Target, a type II toxin-antitoxin system RelE/ParE family toxin from Enterobacterales: MRMDNLLRLFVEWSYNKERKKSGITDFQLRQLVVELLADPKDGSLGGGVYKKRVALQAGTRGGARTIIIYHQGDRVYFLDGWEKKDVPKSGPEIPPNVLNFYKLQSRMFKSKTENQIKTDLENKVYIEMAKAEVEKKYD

Starting nanobody (both chains are numbered sequentially): QVQLVESGGGLVQPGGRLRLSCAASGFTFVSARFQWYRQSPGTERELVAAINPFTGKTDYGDSVKGRFTISRDNAKTTVYLEMNSLKPEDTATYYCSAKRFDSEYWGRGTQVTVSS

Here is the predicted structure of the unmutated complex.
Amino acid sequence: MRMDNLLRLFVEWSYNKERKKSGITDFQLRQLVVELLADPKDGSLGGGVYKKRVALQAGTRGGARTIIIYHQGDRVYFLDGWEKKDVPKSGPEIPPNVLNFYKLQSRMFKSKTENQIKTDLENKVYIEMAKAEVEKKYD
Amino acid sequence: QVQLVESGGGLVQPGGRLRLSCAASGFTFVSARFQWYRQSPGTERELVAAINPFTGKTDYGDSVKGRFTISRDNAKTTVYLEMNSLKPEDTATYYCSAKRFDSEYWGRGTQVTVSS
């Protein structure tokens, strides 16, 4: 098995608990990675930050949204999320100051060393899910 | 772990002012919906104010509208309640609440007493 086809997947600690309670499964999160890789422009907010839709199991009125940070070719971080029904009908879904926060988190995540990741896991900053396969690119 | 810690309560005379703070930690603050509730002995807990993380839209209970202002500071991960023109009927324990998905988090509350 060639390990260069696998992405490491991380989920923010509190979001992980909240998304599971709301019925968002590990499989659904892995499917979002597949969608992101298949159409990298869809949901892109710049700086490696993506907003993706995810269906809720029961009462799926507009489903939920998940914020994804993608370090190309290396790893994915599911940082945040919300149910669509909780977003007001007027105004921006992601205000500029919130987007700037996500972009800062993206830059910080991309610069982490393996030792920093190990420390974050030990300190329950995020959890690590089973890896996801990426589409192979042969050069 | 999620923590909500209220502060700024106390004893104040009628017509006075107080500022309550709710310091939040252990979750992604910028997408959380925040509310202030209050409860007096013998009454049901009542919504005082709410602020939406996405638009900044605020909402207030009828009894406090025009006198209280909710706000948030993303950099300090803190929600505020500015209370003006305080009345004896505002005497209550004030609670900060945060909601994310179906999860709801509560602080321990801070006492506000409006008395001569």

All structures and binding effects described here are computed predictions, not experimental measurements.

## Step 1: positions 26 and 54

The binder mutations glycine 26 to isoleucine (CDR1) and phenylalanine 54 to leucine (CDR2) make predicted binding much weaker. In the parent, the best design so far, Gly26 grazes target Ser14 and Phe54 rests against target Trp82, Val87 and Pro88. The variant cannot be placed reliably. Leucine may cover that hydrophobic patch less well, or the loop may need glycine's flexibility.

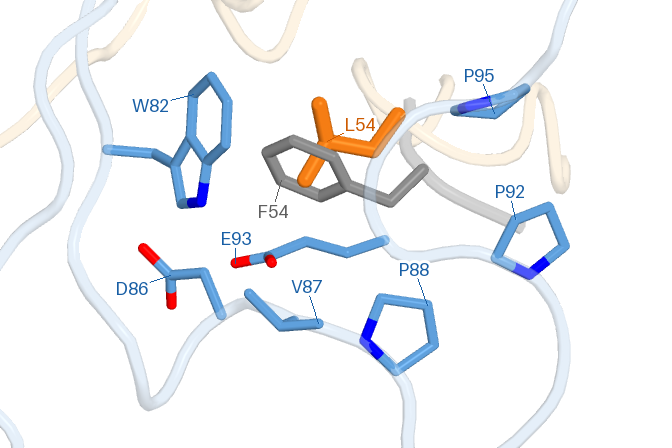
Phenylalanine 54 to leucine, with the old side chain gray, the new one orange and target residues, including Trp82, Val87 and Pro88, blue. Only one of the repeated predictions is pictured each time, with dashes for its possible hydrogen bonds; the text counts only contacts that most of the models share.

## Step 2: positions 31 and 101

With serine 31 to threonine (CDR1) and phenylalanine 101 to leucine (CDR3), the modelled interface improves. Thr31 keeps serine's hydrogen bond to target Asp80 and adds contact with target Trp82 and Val98, plausibly through its extra methyl group. Leu101 retains target Tyr15, Glu18, Gly81 and Trp82, trading Ser22, Ile24 and Glu83 for Arg19. The smaller side chain may let CDR3 settle closer, since binder Asp102 now makes a backbone hydrogen bond to target Ser22. This variant becomes the parent.

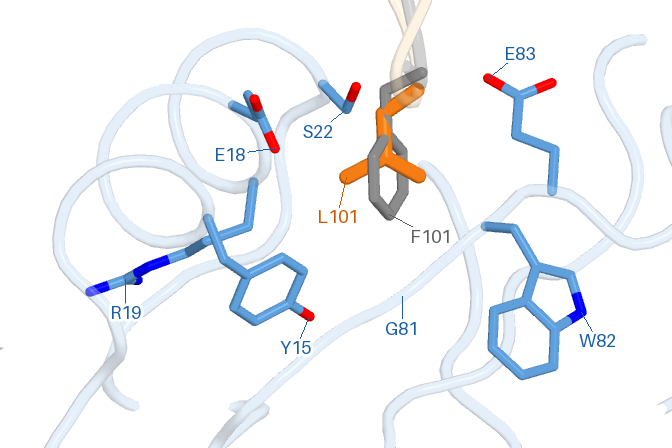
Phenylalanine 101 to leucine among target Tyr15, Glu18, Arg19 and Trp82.

## Step 3: positions 33 and 53

Predicted affinity decreases sharply with arginine 33 to lysine (CDR1) and proline 53 to glutamine (CDR2). The parent's Arg33 forms a salt bridge with target Asp86, while Pro53 only brushes target Pro95. Lysine's shorter reach or a looser CDR2 could be responsible, but the variant has no dependable pose to show which.

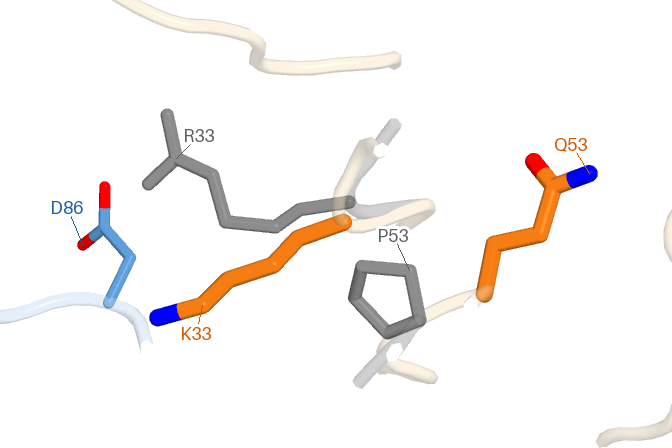
Arginine 33 to lysine and proline 53 to glutamine, overlaid on the parent's pose with target Asp86.

## Step 4: positions 53 and 102

Proline 53 to valine and aspartate 102 to serine (CDR3) leave predicted binding essentially unchanged. Ser102 removes a negative charge near target Glu83 and adds a hydrogen bond to target Ser22. However, Val53 makes no lasting contact, and binder Thr31 slips off target Trp82 and Val98, so gains and losses may cancel. The parent is kept.

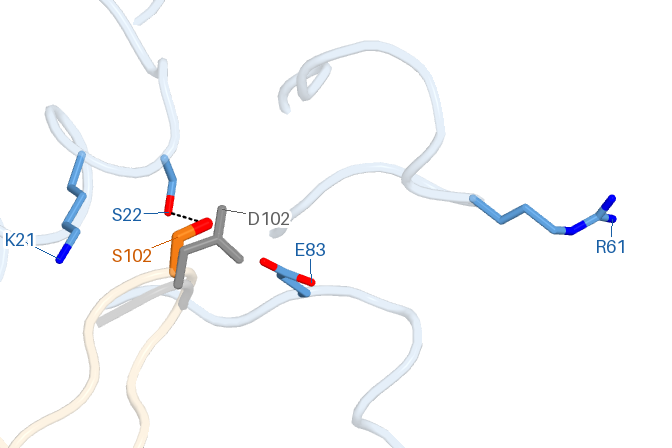
Aspartate 102 to serine near target Lys21, Ser22 and Glu83.

## Step 5: positions 31 and 105

The modelled interface deteriorates badly with threonine 31 to isoleucine and tyrosine 105 to leucine (CDR3). In the parent, Thr31 hydrogen-bonds to target Asp80 and Tyr105 to target Glu18. Neither replacement has a hydroxyl to offer these carboxylates, which may be why no convincing pose emerges.

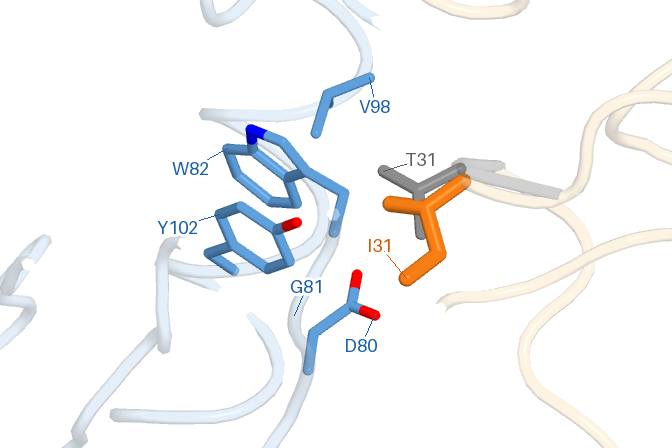
Threonine 31 to isoleucine, overlaid on the parent's pose near target Asp80, Trp82 and Val98.

## Step 6: positions 100 and 102

Arginine 100 to lysine (CDR3), together with aspartate 102 to serine, increases predicted affinity. Lys100 keeps the salt bridge to target Asp80 and still lies against target Glu18, though without arginine's bridge to it. Ser102 again relieves the like-charge pairing with target Glu83 and adds a hydrogen bond to Ser22, now also touching Lys21. The gain comes even though binder Arg33 loses target Asp86. Since Ser102 brought no net benefit alongside Val53, it may work best with Lys100, or valine may have masked its effect. Both mutations are carried forward in the new parent.

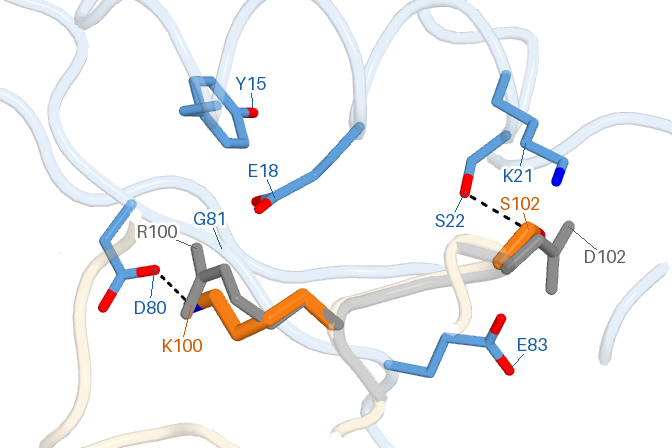
Arginine 100 to lysine and aspartate 102 to serine, with target Glu18, Ser22, Asp80 and Glu83.

## Step 7: positions 53 and 103

Predicted affinity holds about level with proline 53 to valine and serine 103 to valine (CDR3). Val103 extends serine's contact with target Glu18 to Lys17 and Lys21, and binder Arg33 regains its salt bridge. Val53 again finds no stable partner, and binder Thr31 loses target Val98. The added contacts bring no net advantage, and the parent stays.

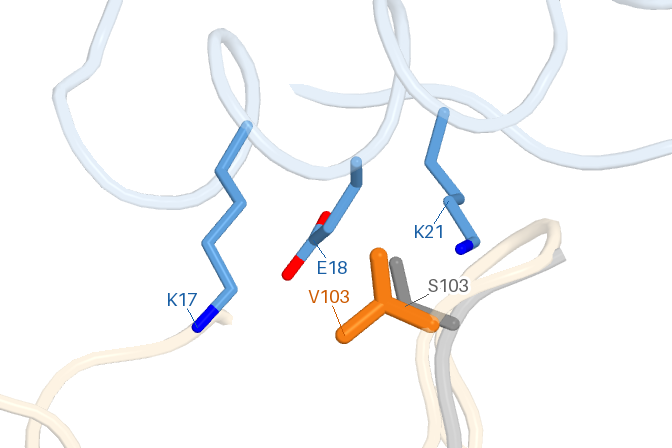
Serine 103 to valine beside target Lys17, Glu18 and Lys21.

## Step 8: positions 55 and 101

Threonine 55 to alanine (CDR2) and leucine 101 to glutamine give far weaker predicted binding. The complex is too uncertain to read new contacts from. Alanine shortens the side chain that meets target Pro88, and glutamine brings a polar amide to leucine's site between target Tyr15 and Trp82, where it would probably be costly to bury.

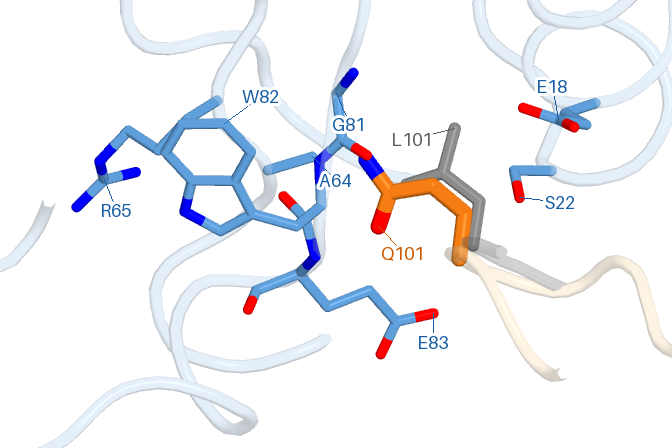
Leucine 101 to glutamine, overlaid on the parent's pose near target Glu18, Gly81 and Trp82.

## Step 9: positions 28 and 101

With threonine 28 to asparagine (CDR1) and leucine 101 to phenylalanine, predicted affinity decreases steeply. Asn28 preserves threonine's contacts with target Asp80 and Phe101 and adds a hydrogen bond to the backbone of target Leu79. The binder's new ring at 101 reaches target Ser22, Ile24, Ala64 and Glu83 but leaves Glu18 and Arg19. Binder Ser102 no longer nestles against target Lys21 and Ser22, suggesting that the ring displaces its neighbour.

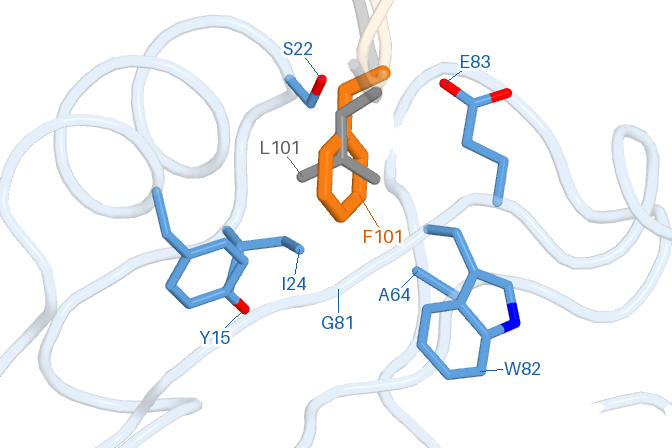
Leucine 101 to phenylalanine among target Tyr15, Ile24, Ala64 and Trp82.

## Step 10: positions 100 and 101

Lysine 100 to arginine and leucine 101 to phenylalanine cause the modelled interface to deteriorate markedly. Arg100 recovers the salt bridge to target Glu18, and the ring sits as in step 9. Binder Ser102 loses target Lys21 and its backbone hydrogen bond to Ser22. The restored bridge apparently cannot make up for a poorer loop fit.

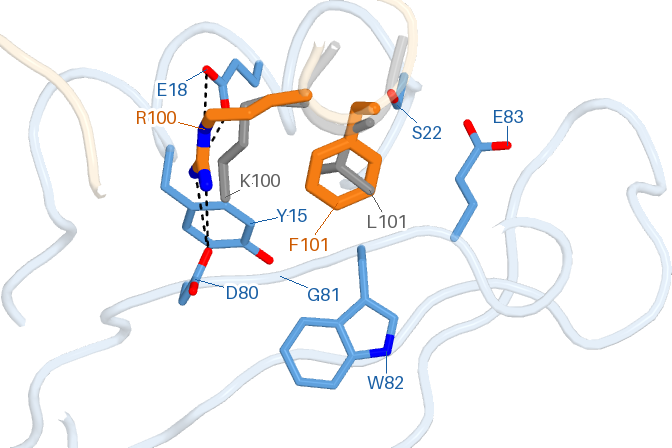
Lysine 100 to arginine and leucine 101 to phenylalanine, with target Tyr15, Glu18, Asp80 and Trp82.

## Step 11: positions 27 and 102

Predicted binding is much weaker after phenylalanine 27 to serine (CDR1) and serine 102 to aspartate. Phe27 only skims target Ser14 and Glu18, whereas Ser27 hydrogen-bonds to target Glu12, and binder Thr28 comes away from target Phe101. Asp102 keeps just the backbone hydrogen bond to target Ser22 and returns a negative charge to the vicinity of Glu83. Both repulsion and a reshaped CDR1 may contribute.

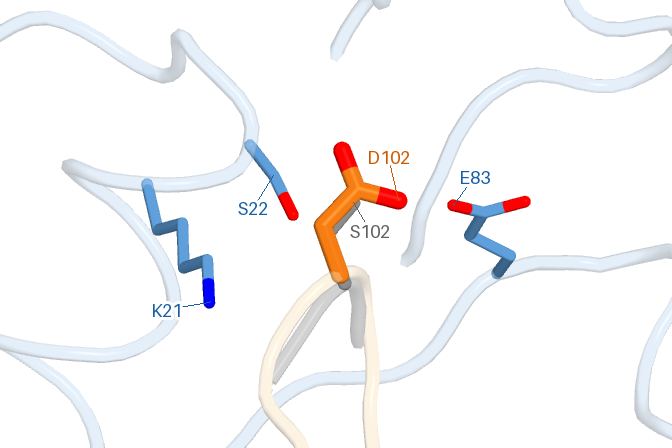
Serine 102 to aspartate near target Lys21, Ser22 and Glu83.

## Step 12: positions 55 and 105

Threonine 55 to isoleucine and tyrosine 105 to arginine produce a large decrease in predicted affinity. Arg105 replaces tyrosine's hydrogen bond to target Glu18 with a salt bridge, but Ile55 fails to hold target Pro88. Binder Val30 also loses target Phe101, and binder Thr31 loses target Val98. This lost hydrophobic contact may outweigh the new charge pair.

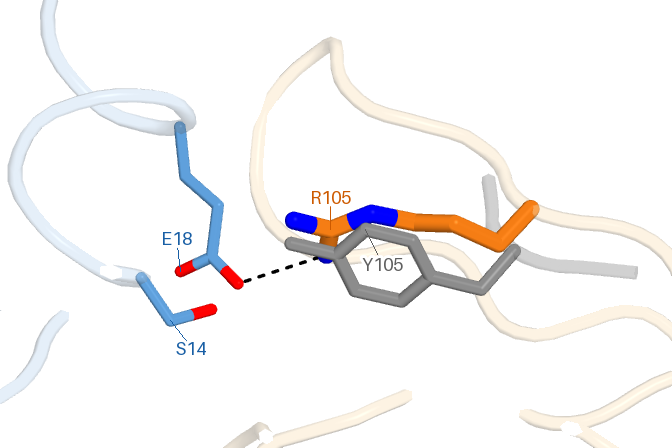
Tyrosine 105 to arginine beside target Ser14 and Glu18.

## Step 13: positions 31 and 101

The modelled interface deteriorates severely with threonine 31 to serine and leucine 101 to phenylalanine. Ser31 still hydrogen-bonds to target Asp80 but no longer touches Trp82 or Val98. The ring at 101 again reaches target Ile24 and Glu83, while binder Ser102 loses its hydrogen bonds to target Ser22. Phenylalanine is the common factor with steps 9 and 10, which points to leucine as the better fit, although it is never tested alone.

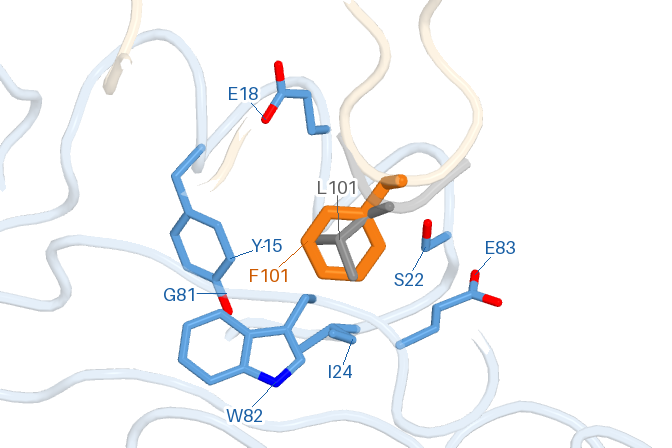
Leucine 101 to phenylalanine among target Tyr15, Ser22, Ile24 and Glu83.

## Step 14: positions 28 and 54

Threonine 28 to serine and phenylalanine 54 to isoleucine greatly weaken predicted binding. No trustworthy pose is found. Both mutations trim nonpolar surface, which may loosen the hold of Thr28 on target Asp80 and Phe101, and of Phe54 on target Trp82 and Val87.

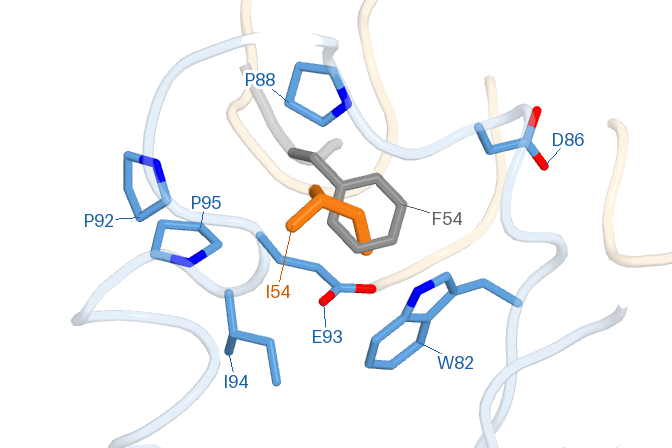
Phenylalanine 54 to isoleucine near target Trp82, Pro88 and Pro95.

## Step 15: positions 54 and 100

For phenylalanine 54 to tyrosine with lysine 100 to serine, predicted affinity decreases drastically. Serine cannot supply lysine's salt bridge to target Asp80, and tyrosine brings a hydroxyl to the hydrophobic patch at target Trp82 and Val87. With the binder's placement unresolved, either could be the cause.

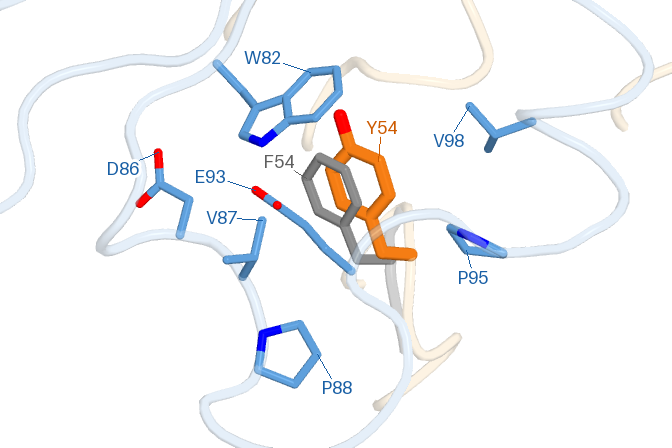
Phenylalanine 54 to tyrosine, overlaid on the parent's pose near target Trp82, Val87 and Pro88.

## Step 16: positions 52 and 55

Asparagine 52 to arginine (CDR2) and threonine 55 to tyrosine leave predicted binding far weaker. Tyr55 keeps target Pro88, adds Pro92 and Pro95, and hydrogen-bonds to the Pro92 backbone. Arg52, however, gives up asparagine's hydrogen bond to the backbone of target Asp86 and hardly meets the target. CDR1 also loses contacts with target Val98 and Phe101, so the bulkier CDR2 may shift the whole binder.

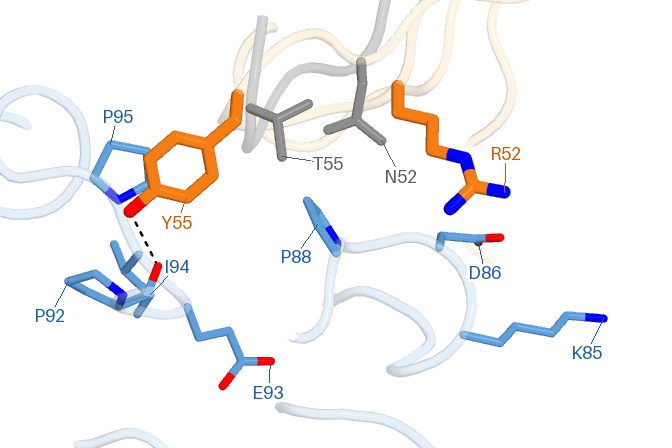
Asparagine 52 to arginine and threonine 55 to tyrosine, with target Asp86, Pro88, Pro92 and Pro95.

## Step 17: positions 27 and 30

The modelled interface deteriorates with phenylalanine 27 to asparagine and valine 30 to leucine (CDR1). Asn27 hydrogen-bonds to target Glu12 and touches Leu79 and Phe101, while Leu30 keeps valine's partners, target Val98 and Phe101. As in step 11, binder Thr28 loses target Phe101 and binder Thr31 loses target Val98, hinting that binder Phe27 helps hold CDR1 in shape.

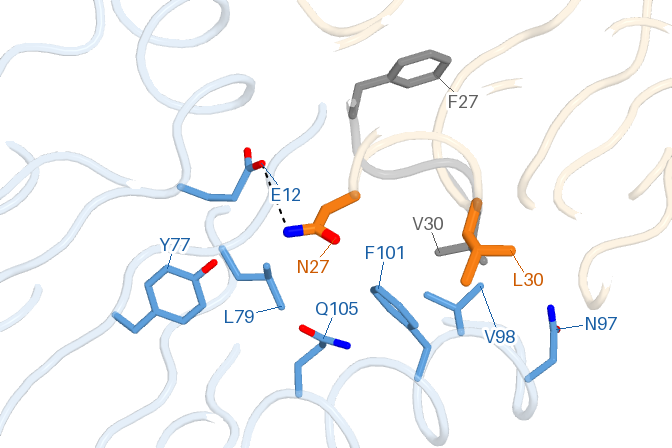
Phenylalanine 27 to asparagine and valine 30 to leucine, with the parent overlaid on the new pose near target Glu12, Leu79, Val98 and Phe101.

## What the predictions favor

The best design comes from step 6 and carries serine 31 to threonine, arginine 100 to lysine, phenylalanine 101 to leucine and aspartate 102 to serine. Its interface is confidently modelled, and its predicted binding is much stronger than that of the starting nanobody.

Final sequence: QVQLVESGGGLVQPGGRLRLSCAASGFTFVTARFQWYRQSPGTERELVAAINPFTGKTDYGDSVKGRFTISRDNAKTTVYLEMNSLKPEDTATYYCSAKKLSSEYWGRGTQVTVSS

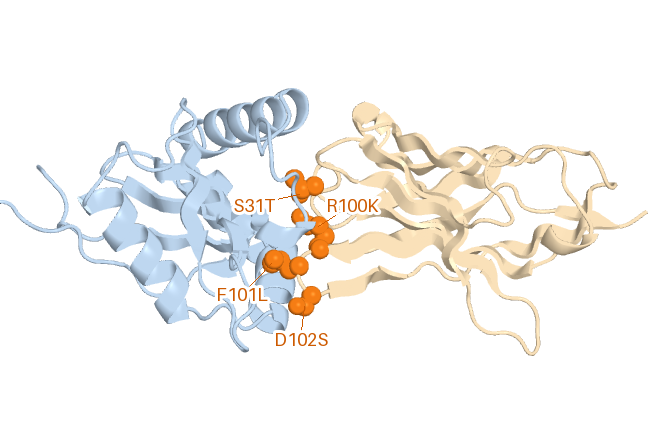
The final complex, with the target pale blue, the binder pale orange and the mutated side chains as orange spheres.

Because mutations come in pairs, single-position preferences are inferences. In CDR3, the predictions favor leucine at 101, between the target's Tyr15 helix and Trp82 strand. It is flanked by lysine at 100, pairing with target Asp80, and a small neutral hydroxyl at 102, bonding to target Ser22. Binder Tyr105 donates a hydrogen bond to target Glu18.

In CDR1, they favor threonine at 31, which offers a hydroxyl to target Asp80 and nonpolar contact to Trp82 and Val98, with binder Thr28 and Val30 against target Phe101. In CDR2, they favor keeping Asn52 for the target's Asp86 backbone, Phe54 for Trp82 and Val87, and Thr55 for Pro88. Binder positions 53 and 103 appear to tolerate valine.

The models argue against phenylalanine or a polar group at binder position 101, an acid at 102, and replacing binder Phe27 or Phe54. Extra salt bridges and hydrogen bonds do not appear to pay when the existing fit of the loops is disturbed.